The binder covers a mixed surface on Kinase-associated protein KapB from Bacilli: strands and loops bearing histidines and nonpolar side chains, bordered by a stretch rich in lysine and arginine. It is a minibinder of 63 residues that meets this surface with two helices. All structures and outcomes here are computed predictions, untested by experiment.

Target sequence: MAEFEKGALVKAHYKTGIYVGEVVEDRNRFYLVKILAVDKHPMQGDLHNPGQTEDVFFHQRKALSFNEKANVQKEAVHPFEEDTVPDYEASLKQAVEKLKTKLTRRETEFNQNAKQQLEDLESQYFKS

Starting binder, the first parent sequence: QEEEEEDEEEEEIAKLLAEIIFMLSDLLDIIEDVDEEAAEILYDAYRALMKIYWRREEEEEEQ

## Mutant 1

Problem: What do E40D, Y43E and Y53W do together in helix 2?

Solution: The mutant ranks better and becomes the parent sequence. Glu40 formed a salt bridge with KapB's Arg106; Asp40 also pairs with Arg105. Glu43 replaces tyrosine packing against target Lys102 with a salt bridge. Trp53 loses tyrosine's hydrogen bond to target Gln73 but rests against Gln73 and Ala76 as well as His13. Charge matching and broader packing could both contribute.

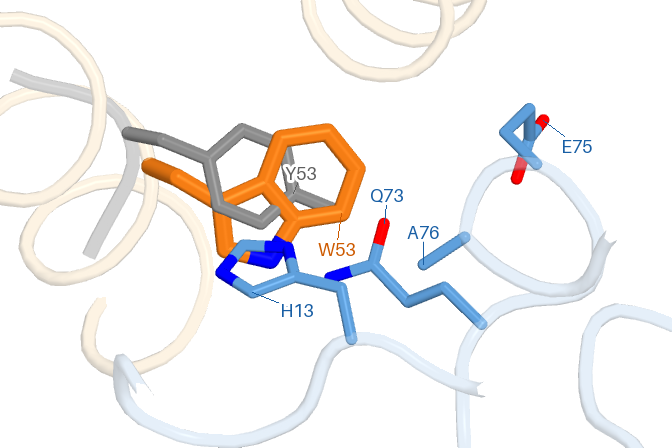
Y53W, with the old side chain gray, the new one orange, and target His13, Gln73, Glu75 and Ala76 blue. The close-ups each come from a single predicted structure, whose polar contacts are dashed; the text counts only contacts that most of the models share.

## Mutant 2

Problem: How does A14L in helix 1 fare?

Solution: Predicted affinity holds about level, so the parent sequence stays. Alanine already touches KapB's Glu75, and the larger leucine finds no additional partner.

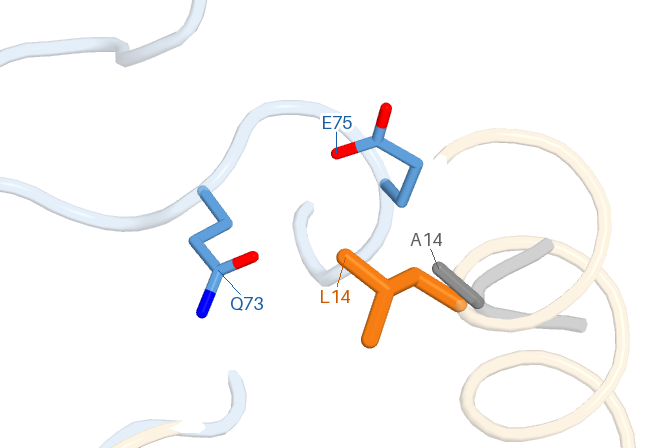
A14L beside target Gln73 and Glu75.

## Mutant 3

Problem: What happens with A18I, A39E and E57D?

Solution: This mutant comes out behind in the prediction. Ile18 extends alanine's contact with target Glu75 to His13 and Ala76. At previously marginal positions, Glu39 pairs with target Lys102 and Arg105, and Asp57 hydrogen-bonds to Gln73. However, binder Ala14 and Ser25 lose their packing, so the new contacts may come at a cost to the overall fit.

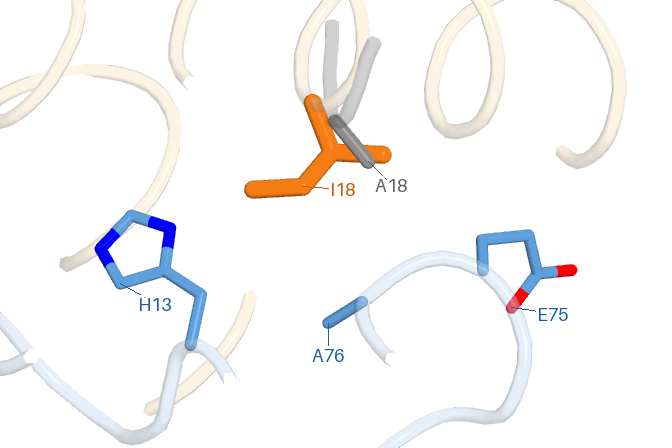
A18I with target His13, Glu75 and Ala76.

## Mutant 4

Problem: Where do A14I, D26E and E58D leave the design?

Solution: It ranks about the same, and the changes are dropped. Ile14 still touches target Glu75, Glu26 keeps the salt bridge to Lys11, and Asp58 gains a hydrogen bond to His48. Binder Ile21 and Phe22 lose some packing, perhaps offsetting that gain.

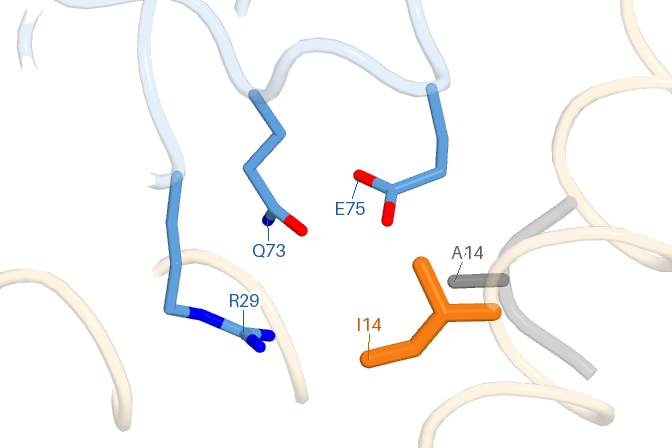
A14I near target Arg29, Gln73 and Glu75.

## Mutant 5

Problem: What if A14L is combined with E32K?

Solution: The result is a poorer predicted binder, with no reliable placement on KapB. Binder Glu32 had paired with target Lys98 and Lys102. Since A14L alone was neutral, repulsion between those lysines and the new Lys32 is the likely explanation.

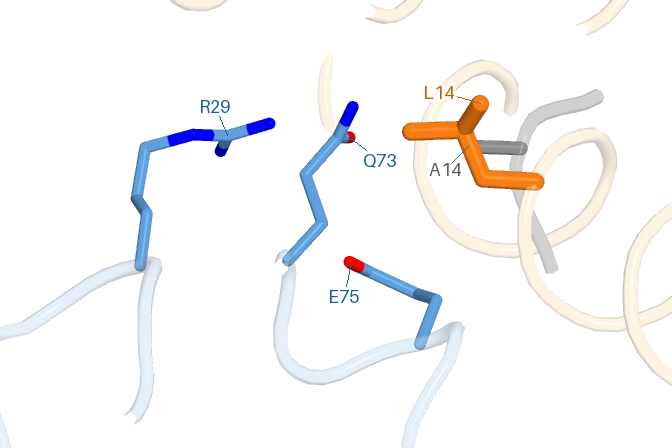
A14L with target Arg29, Gln73 and Glu75.

## Mutant 6

Problem: How does E32Q compare with the parent sequence?

Solution: They roughly tie in silico, and Glu32 stays. Glutamine gives up the salt bridges and only grazes target Lys102 and Arg105, while binder Glu60 gains a bridge to KapB's Arg29. Position 32 apparently tolerates losing its charge better than reversing it.

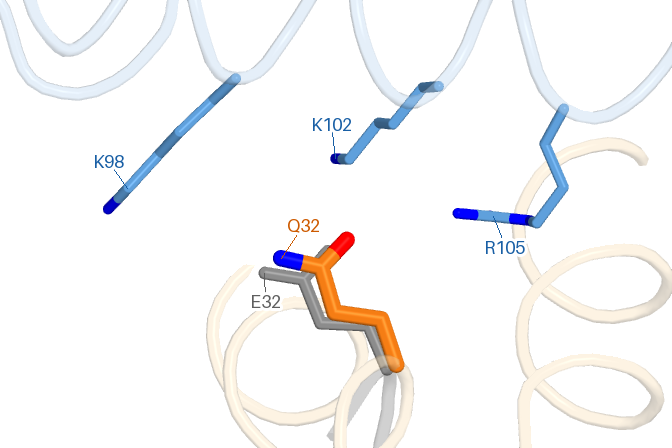
E32Q beside target Lys98, Lys102 and Arg105.

## Mutant 7

Problem: What follows from D44T, R47E and E60D in helix 2?

Solution: The ranking hardly moves, and none is kept. Glu47 removes a positive charge near target Arg106 but loses arginine's contacts with Phe110 and Asn111. Thr44 trades a salt bridge to Arg106 for a hydrogen bond, while Asp60 firms up faint contacts with target Arg29, Phe30 and Gln73. Gains and losses may cancel.

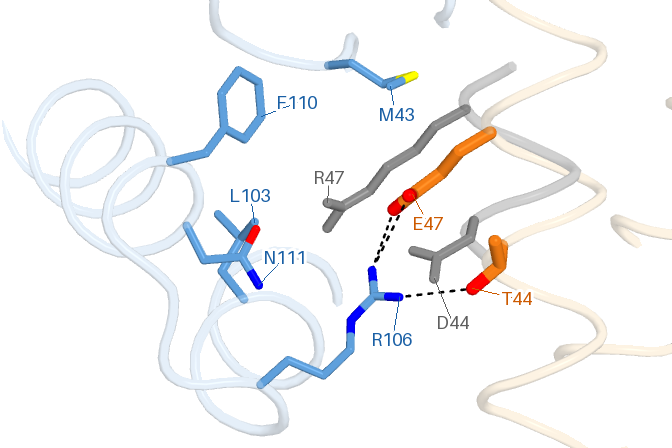
R47E and D44T with target Met43, Arg106, Phe110 and Asn111.

## Mutant 8

Problem: What is the effect of I21M in helix 1?

Solution: Predicted affinity is essentially unchanged, so isoleucine remains. Both nonpolar side chains lie against KapB's His13 and seem to do the same job.

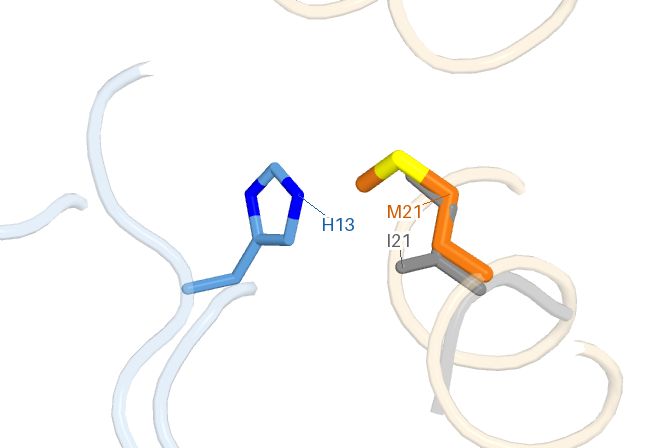
I21M next to target His13.

## Mutant 9

Problem: How do F22R, D29E and E36Y perform?

Solution: They finish level in the prediction and are set aside. Phe22 covered target Lys11, Ala12, His13, Ala76 and His78; arginine retains only His78. Glu29 keeps a salt bridge to target Lys98 but loses Lys40, and Tyr36 still leans on Arg105. New contacts elsewhere, including binder Tyr46 against KapB's Met43, may compensate.

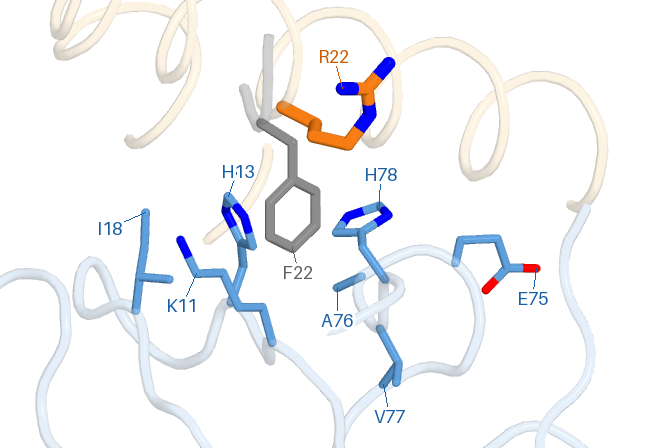
F22R among target Lys11, His13, Ala76 and His78.

## Mutant 10

Problem: What comes of pairing I21V with D44S?

Solution: The pair underperforms in silico, yielding no dependable model of the complex. Valine may reach target His13 less well than isoleucine, and serine cannot replace aspartate's salt bridge to Arg106. Either change could be responsible.

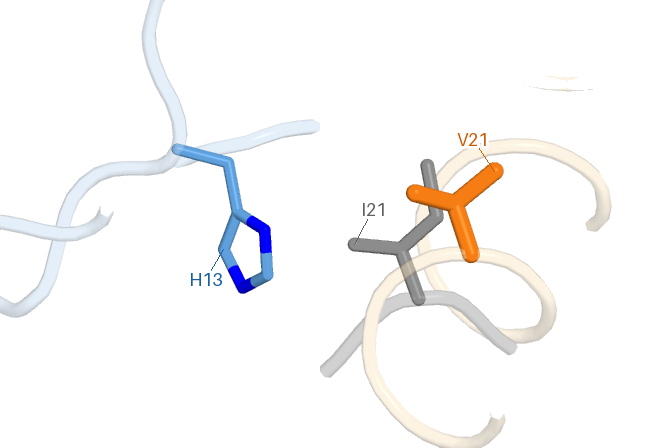
I21V beside target His13.

## Mutant 11

Problem: What about E43P and E58D?

Solution: Predicted affinity decreases, and the binding arrangement becomes uncertain. Binder Glu43 had paired with target Lys102, whereas Glu58 had no steady partner. Proline removes that charge and tends to disrupt helices, making it the likelier cause, though it is not tested alone.

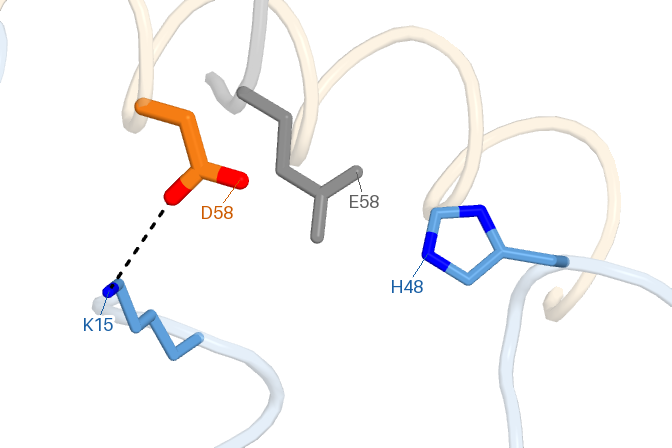
E58D near target Lys15 and His48.

## Mutant 12

Problem: How does the design respond to S25W, K51W and E58M?

Solution: It ranks worse and cannot be placed with confidence. Ser25 had nestled against target Lys40, and Lys51 against Leu47. Bulky tryptophans might crowd these sites, but there are no modelled contacts to confirm it.

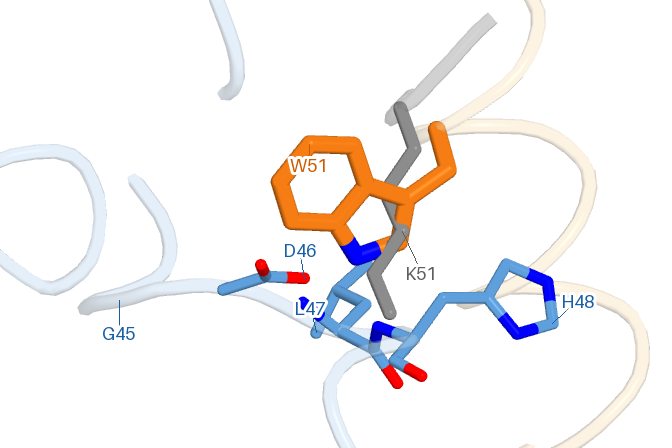
K51W with target Gly45, Asp46, Leu47 and His48.

## Mutant 13

Problem: Where do A14I, E43Q and E57Q land?

Solution: They come out behind in the prediction, without a trustworthy bound structure. Ala14 had touched target Glu75, and Glu57 made only glancing contacts. Losing the salt bridge from binder Glu43 to KapB's Lys102 is a plausible but unisolated cause.

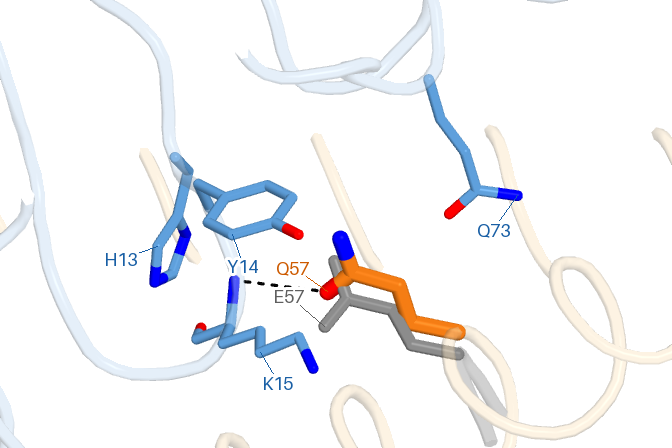
E57Q near target His13, Tyr14, Lys15 and Gln73.

## Mutant 14

Problem: What does A18S do in helix 1?

Solution: It makes a far better predicted binder, which becomes the parent sequence. Alanine simply rested against KapB's Glu75. Serine packs against target His13 and hydrogen-bonds to His13, His78 and the Glu75 backbone. Its small hydroxyl appears to satisfy polar groups here while adding little bulk, something the isoleucine in mutant 3 could not offer.

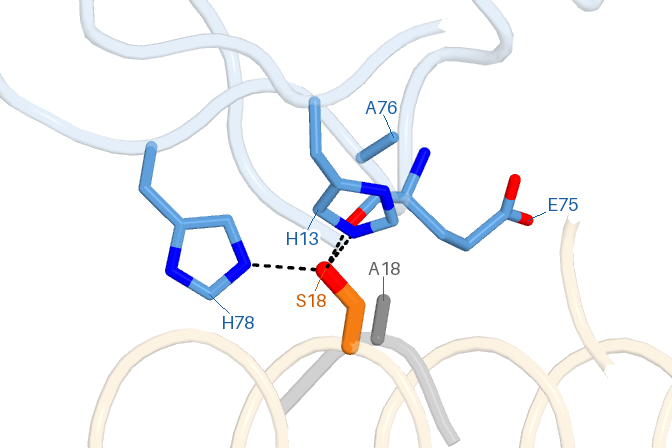
A18S among target His13, Glu75, Ala76 and His78.

## Mutant 15

Problem: How does W53F fare?

Solution: It ranks worse, so tryptophan stays. Phenylalanine still meets target His13 and Gln73 but no longer reaches Ala76, suggesting that the larger ring system covers this patch better.

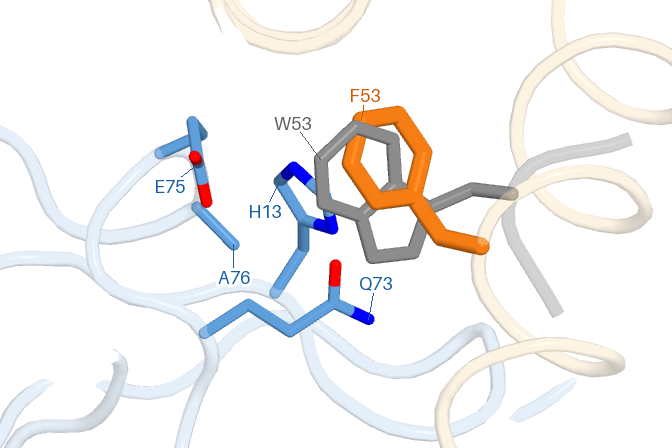
W53F with target His13, Gln73, Glu75 and Ala76.

## Mutant 16

Problem: What happens with E36G in helix 2?

Solution: The prediction is about even, and glutamate is retained. Glycine gives up nearly all the packing against KapB's Arg105, so that contact probably contributes little.

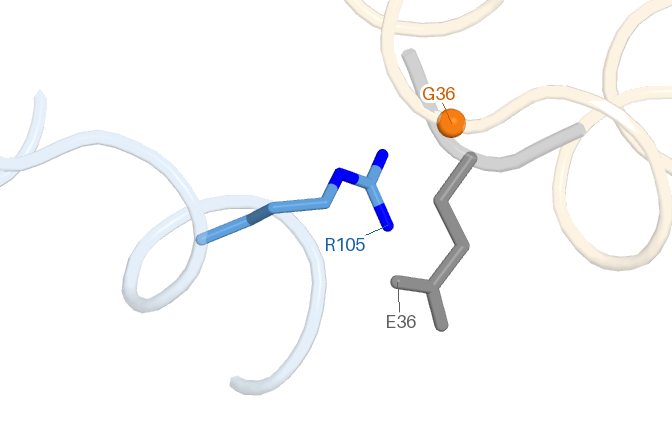
E36G beside target Arg105.

## Mutant 17

Problem: What do K51M and W54Q do together?

Solution: The mutant outperforms the parent sequence in silico, and both changes are kept. Met51 preserves lysine's packing against target Met43 and Leu47 and adds Asp46; an uncharged chain may suit this partly greasy loop. Trp54 lay against target Lys15 and Arg61, whereas Gln54 touches Thr16 and hydrogen-bonds to Arg61. Their contributions cannot be separated.

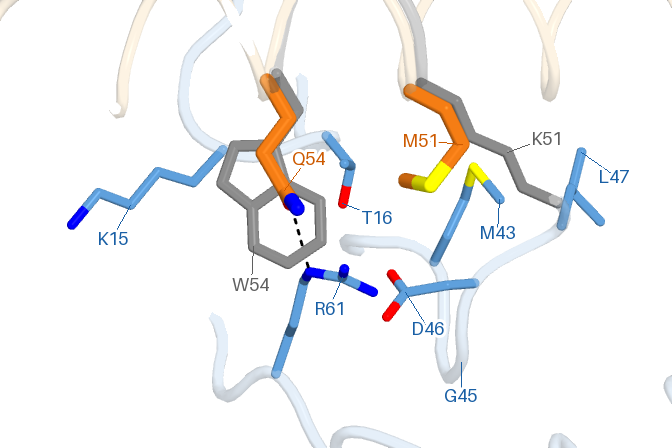
K51M and W54Q with target Thr16, Met43, Asp46, Leu47 and Arg61.

## What the predictions favor

Mutant 17 is the best design overall. It carries A18S, E40D, Y43E, K51M, Y53W and W54Q and ranks far better than the start, with a confidently predicted interface.

Final sequence: QEEEEEDEEEEEIAKLLSEIIFMLSDLLDIIEDVDEEAADILEDAYRALMMIWQRREEEEEEQ

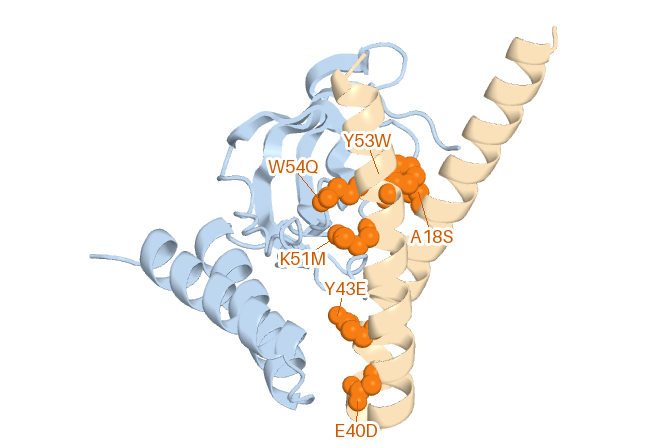
The final complex, with KapB pale blue, the binder pale orange, and side chains that differ from the start as orange spheres.

Around KapB's His13, the predictions favor a small hydrogen-bonding side chain surrounded by nonpolar packing. Binder Ser18, bonded to His13 and the target's Glu75 backbone, provides the clearest single gain. Nearby, the binder does well with isoleucine or methionine at 21, and with tryptophan rather than phenylalanine at 53. Its Phe22 packs broadly, though one combination replaces it without a net cost.

Facing the target's Lys102, Arg105 and Arg106, the predictions favor acidic side chains at binder positions 40, 43 and 44. Against the target's loops, they favor the pairing of nonpolar Met51 with polar Gln54.

Extra bulk at binder position 14 brings no predicted benefit, and a positive charge at 32 is best avoided. Evidence from combined changes also argues, more tentatively, against proline or glutamine at 43, tryptophans at 25 and 51, and shrinking positions 21 and 44 together.